Researcher: The target is the immunity protein Imm1 from Thermoactinomyces, or possibly one domain of it.

Target sequence: MKNYELSIQNKSKVISNPTWEKVYEVLESLDGKKVSQASLKIEDVGFMTVAGGEFIEEKGQRVYIVEFFDENGDFNTLLNPNGDPDEYFFLATGQIATDIADIHLGGFQEVVHAMKYFYQTRELSNDLDWE

Starting binder: MAEDEPATIKVYREDGILIIFVKLNPDSDDIKAAFDRVFEILLIAPSRGEEISVAIKMSRKQAKKFRGEFRAFLRDLYFFLNR

A model of the two together, with the target as the first chain:
């Protein structure tokens, strides 16, 4: 049985073996200001981080970057296939604030899909684009 | 002279948070030097129990040209800040 660990805003809050409902609640709380990063670690697999949550007027929604890091130091970043490769938004992503490419900014639906699939299967969803 | 440096880096404190603000020189291709200097500051900054925040601004041209290097830097920075 593998242990799950949910970390919120640079480990200021840590929840051991969270239910999916708890993970969902935390993702929903991301506002890109007070809380702008959450991460789910799965023992012997790696961890998936969701960062951002700021509402971007130009996109009419909250935007997020989703990344997975494996135990070997390799990583994957969720792609927004409709993103403009020449557009960037300055966003808080936990302890780091920086310019994030529109091609890496997904909506809440993509966040939930990616994290739920990872929670249930310990893998990245092939229904989403990753690089 | 300042135009030849890879980045302008300001370090200050606000509300108990140590803030490292980095603005990359838009004409510089030596972004790794800027990233290394950030880590130098993080290693020698006084430990006073303060939270650290890093803000990094770059031109869109640089963001596109050095996307891979920047992604690797952000990964390393993330792990450093969460060690």
């Amino acid at each position: 049985m593998k242990n799950y660990e949910l970390s919120i805003q640079n480990k200021s809050k840590v929840i051991s073996n969270p239910t999916w409902e708890k993970v969902y609640e935390v993702l929903e709380s991301l506002d890109g200001k007070k809380v702008s990063q959450a991460s789910l670690k799965i023992e012997d697999v790696g961890f998936m981080t969701v960062a951002g949550g700021e509402f971007i007027e130009e996109k009419g929604q909250r935007v997020y970057i989703v990344e997975f890091f494996d135990e070997n130091g390799d990583f994957n970043t969720l792609l927004n296939p409709n993103g403009d490769p020449d557009e960037y938004f300055f966003l808080a992503t936990g302890q780091i604030a920086t310019d994030i490419a529109d091609i890496h900014l997904g909506g809440f639906q993509e966040v939930v899909h990616a994290m739920k699939y990872f929670y249930q299967t310990r893998e990245l969803s092939n229904d989403l684009d990753w690089e | 002279m300042a135009e030849d440096e890879p980045a302008t880096i300001k370090v200050y404190r606000e509300d108990g948070i140590l803030i490292i603000f980095v603005k990359l020189n838009p004409d510089s291709d030596d972004i790794k030097a800027a990233f290394d200097r950030v880590f130098e500051i993080l290693l020698i900054a006084p430990s006073r129990g303060e939270e650290i925040s890093v803000a990094i601004k770059m031109s869109r041209k640089q963001a596109k040209k050095f996307r891979g290097e920047f992604r690797a830097f952000l990964r390393d920075l993330y792990f450093f800040l969460n060690r």

Modeller: All structures and outcomes here are computed by a model, and none has been measured.

Researcher: What does A63V+L77M do to the starting binder?

Modeller: It is predicted to weaken binding. Both enlarged helix residues keep their target partners, Tyr88 and Ile96 respectively, but nearby salt bridges rearrange. The extra bulk may shift the helix.

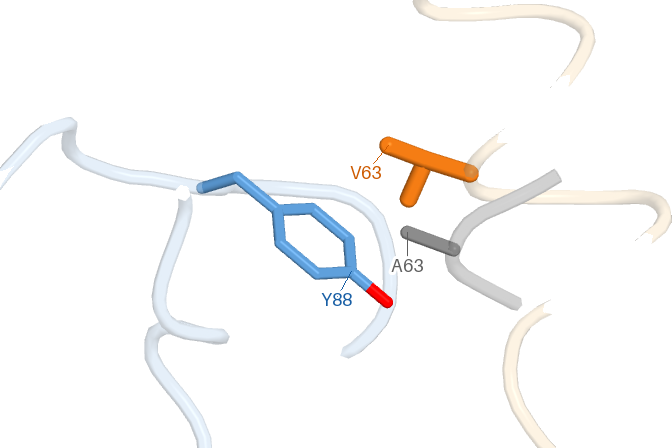
A63V beside target Tyr88, with the old side chain gray, the new one orange and target residues blue. Dashes in these pictures mark polar contacts in a single prediction; the description keeps to bonds found in a majority of the models.

Researcher: And R67G+Y78Q?

Modeller: Computed binding goes down. Glycine forfeits the salt bridge to target Glu131 and generally destabilizes helices. Gln78 reaches target Ile96 but lacks the tyrosine's hydrogen bond to Gln37 and packing against Phe47.

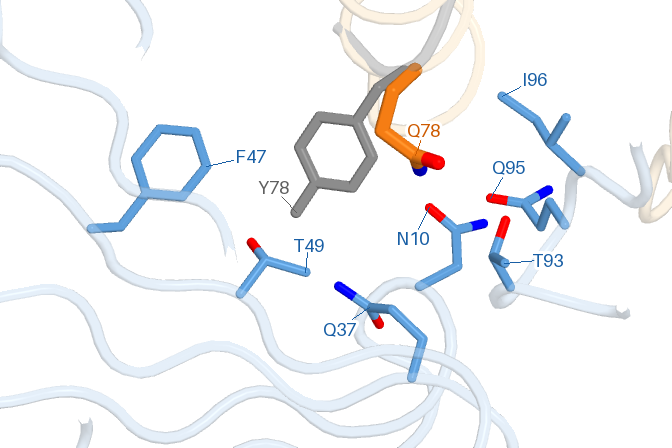
Y78Q with target Gln37, Phe47 and Ile96.

Researcher: How about A55I+Y78K?

Modeller: This mutant is a better predicted binder and becomes the incumbent. On the binder's third strand, Ile55 rests against target Phe90, which alanine only grazed. Lys78 trades the tyrosine's contacts for packing on target Ile96 and a salt bridge to Glu67. Either gain could offset binder Lys57 losing its bridge to target Asp99.

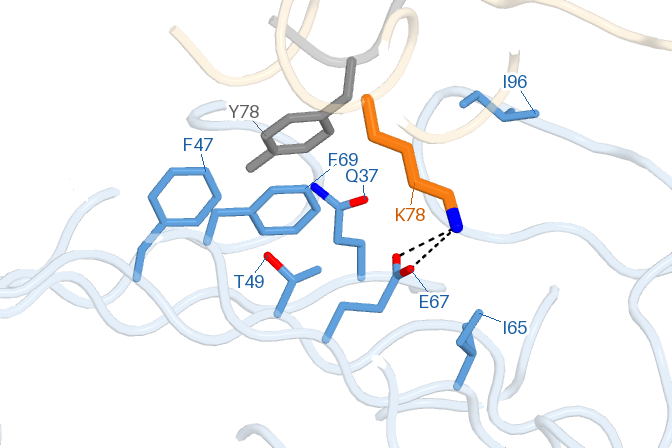
Y78K among target Gln37, Phe47, Glu67 and Ile96.

Researcher: What follows from adding I52V+F79W?

Modeller: The pair is expected to enhance affinity, and both substitutions carry forward. Val52 preserves the backbone hydrogen bond to target Gln95. In the helix, Trp79 spans target Phe69 and Gly73, whereas phenylalanine covered only Gly73. The broader ring plausibly helps, though it is not tested alone.

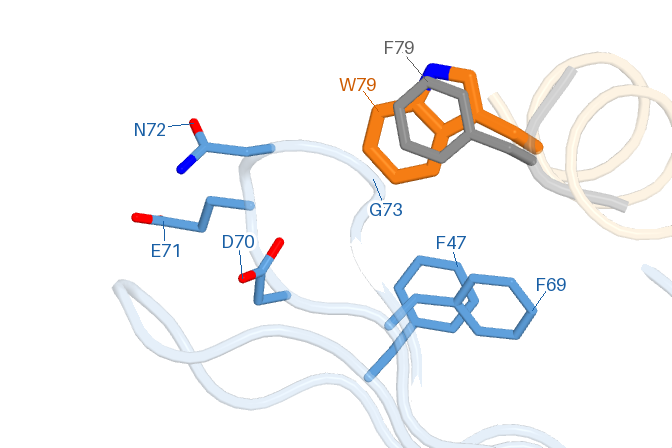
F79W near target Phe47, Phe69 and Gly73.

Researcher: What about R67K+K78F?

Modeller: That is computed to be unfavorable. Lys67 stays positive but loses arginine's links to target His104 and Glu131. Phe78 meets the target's Phe47 and Phe69 rings at the expense of the Glu67 salt bridge. Aromatic packing apparently cannot replace those polar contacts.

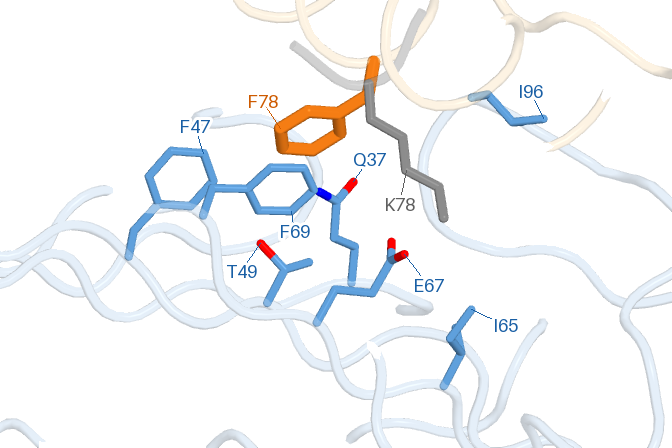
K78F with target Phe47, Glu67 and Phe69.

Researcher: How does R60N+R71E fare?

Modeller: It is a poorer predicted binder. Asn60 loses a salt bridge to target Glu87 and scarcely reaches Tyr88. Binder Arg71 lay against target Phe75, hydrogen-bonded to Thr77 and paired with Glu131. Glutamate surrenders all that and brings like charges together.

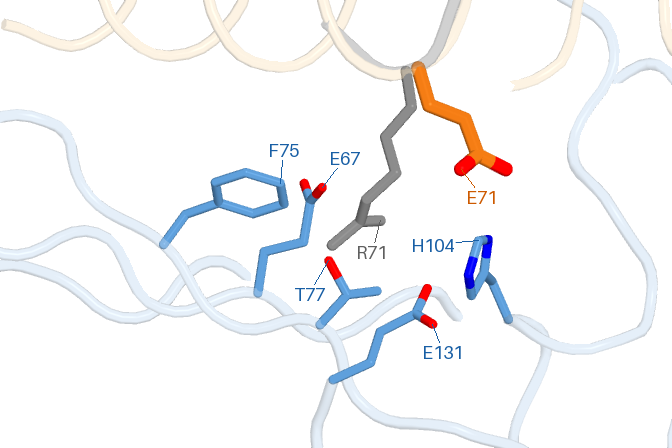
R71E with target Phe75, Thr77 and Glu131.

Researcher: And I55Q+L74M?

Modeller: Affinity is expected to fall. Polar Gln55 keeps target Ala97 but leaves Phe90, while Met74 keeps target Ile96 but leaves Thr98. Both changes thin the packing on the target's strands, a likely cost.

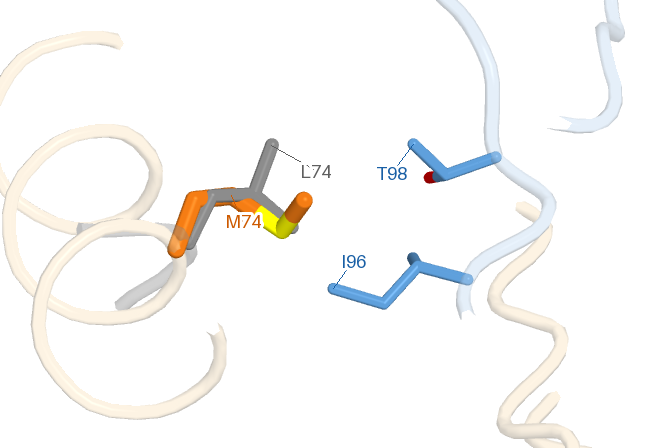
L74M beside target Ile96 and Thr98.

Researcher: What happens with V54M+I55V?

Modeller: Predicted binding weakens. Met54 retains the backbone hydrogen bonds to target Gln95 and Ala97, while the shorter Val55 holds Phe90 but no longer packs against Ala97. Methionine also favors strands less than valine, which may contribute.

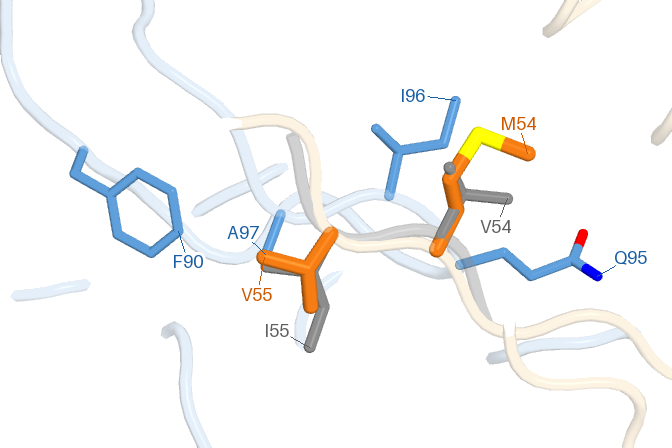
V54M+I55V with target Phe90, Gln95, Ile96 and Ala97.

Researcher: How about V54S+L81F?

Modeller: Computed binding drops sharply, and the contacts explain little. Ser54 keeps its backbone bonds, Phe81 touches target Gln95 and Ile96 as leucine did, and only binder Lys78's contact with Ile96 disappears. A small polar residue might support the strand poorly, but this pair cannot assign the cause.

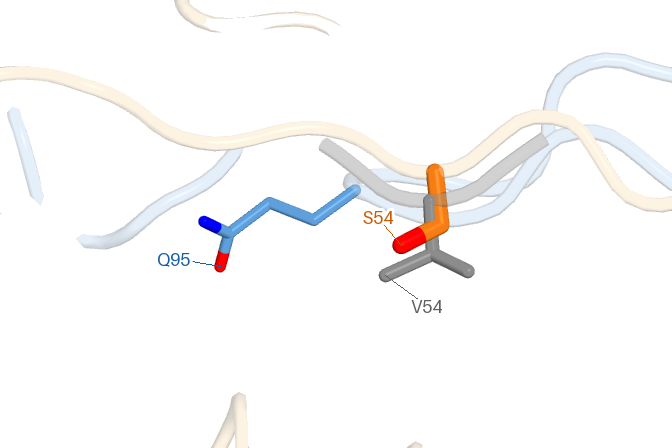
V54S beside target Gln95.

Researcher: What does S53D+K64N give?

Modeller: Predicted binding is about the same, so the incumbent stays. Asp53 loses serine's hydrogen bond to the target Gln95 backbone. Asn64 exchanges a salt bridge with target Asp86 for a hydrogen bond and packing with Tyr88, which may compensate.

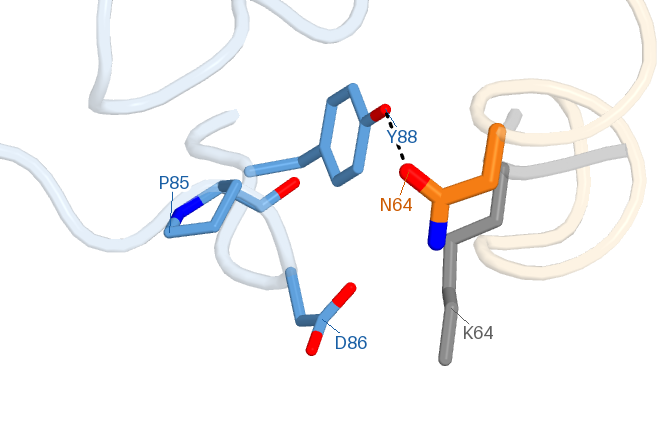
K64N near target Asp86 and Tyr88.

Researcher: And R60Y+L77S?

Modeller: This is computed to be strongly unfavorable, and the mutant has no reliable placement on the target. It removes binder Arg60, which engaged target Glu87 and Tyr88, and the hydrophobic side chain that covered target Ile96. Either loss could matter.

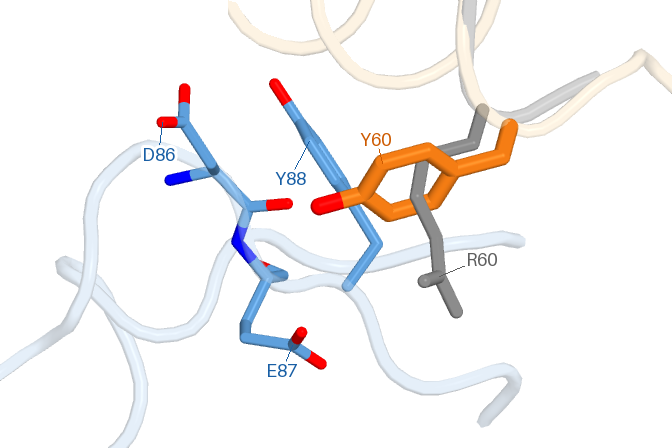
R60Y, overlaid on the earlier design's pose, with target Asp86, Glu87 and Tyr88.

Researcher: What about M1S+L81F?

Modeller: Computed binding goes up, making this the incumbent. Binder position 1 has no lasting target contact before or after. Phe81 still lies on target Gln95 and Ile96, perhaps covering them more fully, although binder Leu74 and Lys78 leave Ile96. Binder Arg83 gains a backbone hydrogen bond to target Lys11. Since phenylalanine is accommodated here, V54S probably drove the earlier drop.

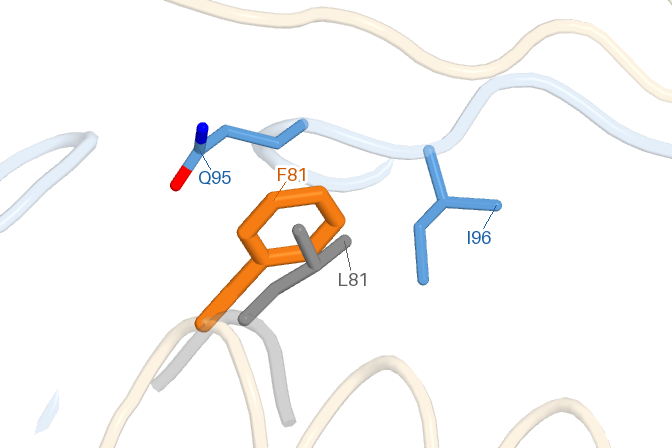
L81F against target Gln95 and Ile96.

Researcher: How does I56F+F81W compare?

Modeller: It is expected to reduce affinity. Phe56 keeps the backbone bonds to target Ala97 and Thr98, and Trp81 keeps Gln95 and Ile96. Packing around target Ile96 reshuffles, with binder Val54 and Leu74 arriving and Leu77 leaving. The larger rings may crowd this area.

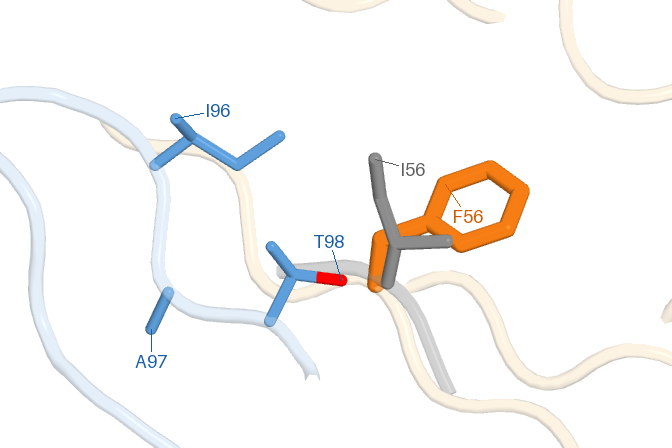
I56F alongside target Ile96, Ala97 and Thr98.

Researcher: And R60H+R71Y?

Modeller: That is a much poorer predicted binder. His60 retains target Tyr88 but loses a hydrogen bond to the Asp86 backbone. Tyr71 bonds to target Ala101 and His104, abandoning Phe75, Thr77 and Glu131. These neutral rings seem poor substitutes for arginines facing acidic residues.

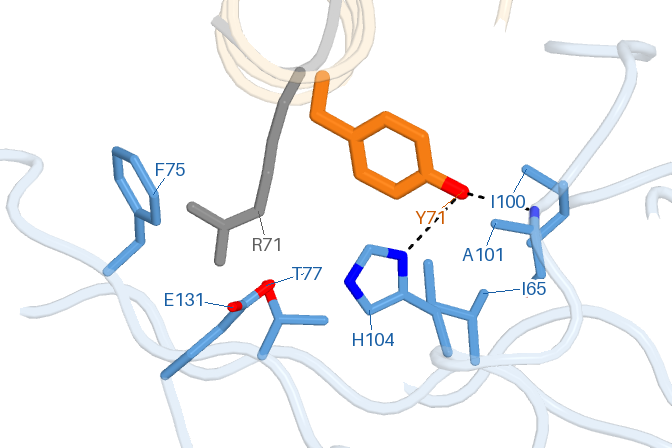
R71Y with target Phe75, Thr77, Ala101, His104 and Glu131.

Researcher: What comes of R71E+L77V?

Modeller: It is predicted to weaken binding greatly. Glu71 finds target His104, but again replaces attraction to Glu131 with likely repulsion. The smaller Val77 still touches target Ile96, while the binder's strand loses contacts with target Gln95 and Phe90. Every mutant lacking Arg71 has fared worse, though always alongside another substitution.

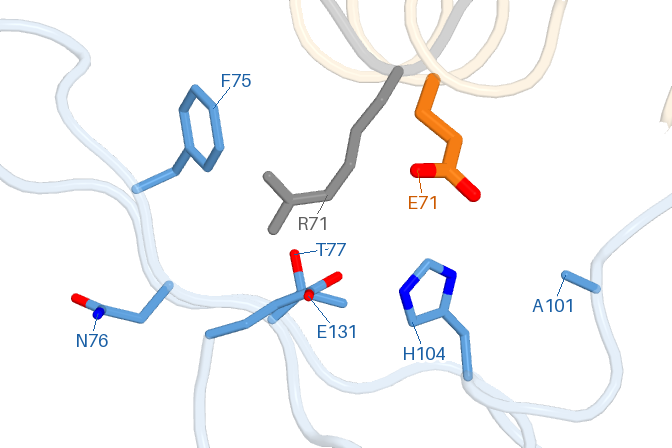
R71E near target Phe75, Thr77, His104 and Glu131.

Researcher: How about K64L+L74I?

Modeller: Expected affinity is essentially unchanged, and neither is kept. Leu64 gives up the salt bridge but packs against target Asp86 and Tyr88. Ile74 moves from target Thr98 to Ile96. As with Asn64, contact with Tyr88 may stand in for the charge pair.

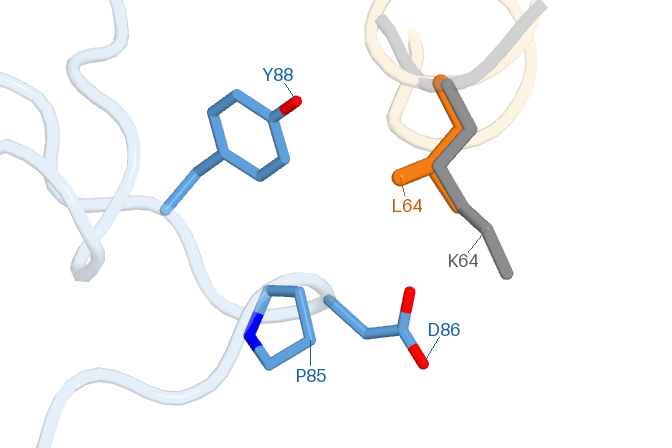
K64L beside target Asp86 and Tyr88.

Researcher: And R67L+N82H?

Modeller: Computed binding goes down. Leu67 loses the bridge to target Glu131 and only brushes Tyr88, Ala101 and Ile103. At the helix end, His82 keeps target Lys11 and Phe47 but switches its hydrogen bond from Gln37 to Ser39. Binder Arg83 also lets go of Lys11.

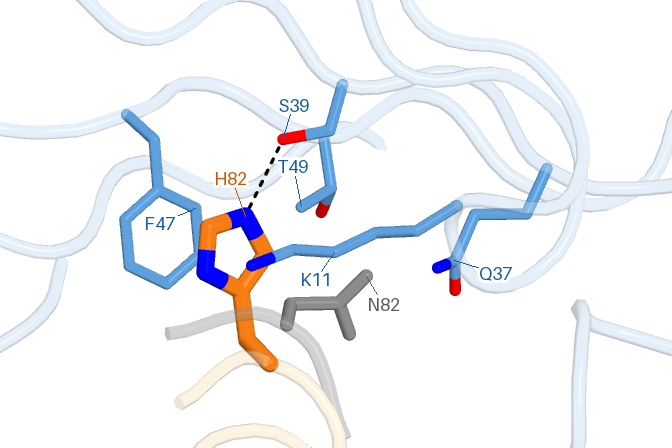
N82H with target Lys11, Gln37, Ser39 and Phe47.

Researcher: What does R67P+R75K do?

Modeller: Predicted binding hardly changes, so the incumbent remains. Lys75 lies on target Phe75 as arginine did. Pro67 loses the bridge to target Glu131, and proline usually disrupts helices, so the contacts do not explain this tolerance. It cautions against blaming earlier losses on position 67 alone.

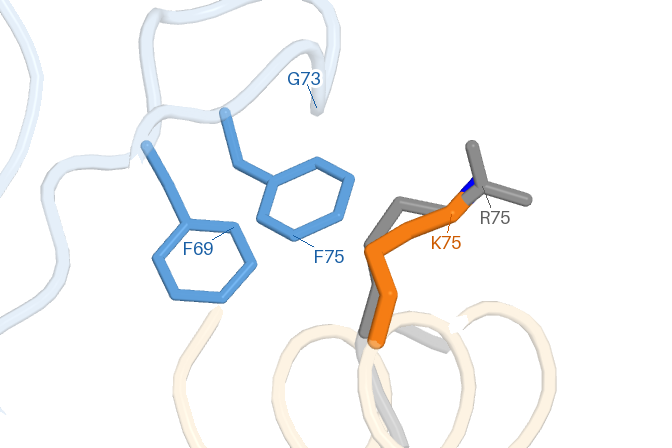
R75K near target Phe69, Gly73 and Phe75.

Researcher: Which design is best overall?

Modeller: The one carrying M1S+I52V+A55I+Y78K+F79W+L81F, a far better predicted binder than the start, with a confidently modelled interface.

Final binder: SAEDEPATIKVYREDGILIIFVKLNPDSDDIKAAFDRVFEILLIAPSRGEEVSVIIKMSRKQAKKFRGEFRAFLRDLKWFFNR

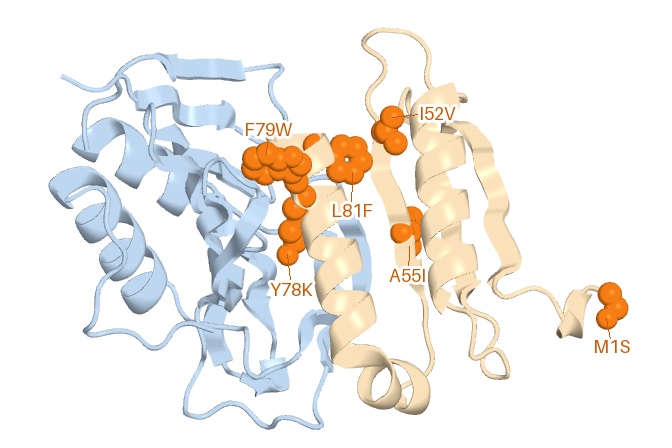
The final complex, with the target pale blue, the binder pale orange and side chains that differ from the start as orange spheres.

Researcher: What does this target want from a binder?

Modeller: The predictions favor a strand and a helix working together, although the paired substitutions make individual preferences inferences. Binder Val52, Val54 and Ile56 hydrogen-bond through their backbones to the target stretch from Gln95 to Thr98, and Ile55 covers target Phe90. Branched hydrophobic side chains suit these positions.

The helix needs hydrophobic packing of the right size: Leu77 and Phe81 on target Ile96, leucine or isoleucine at 74, and Trp79 over target Phe47 and Phe69. It also benefits from positive residues facing the target's acids, especially Arg71 at Glu131 and Lys78 at Glu67, with Arg60 beside Asp86 and Tyr88. Binder positions 53, 64 and 75 look more forgiving, and the evidence at 67 is mixed.

The predictions argue against negative charge at binder position 71, replacing Arg60, polar residues at 54, 55 or 77, and larger rings together at 56 and 81.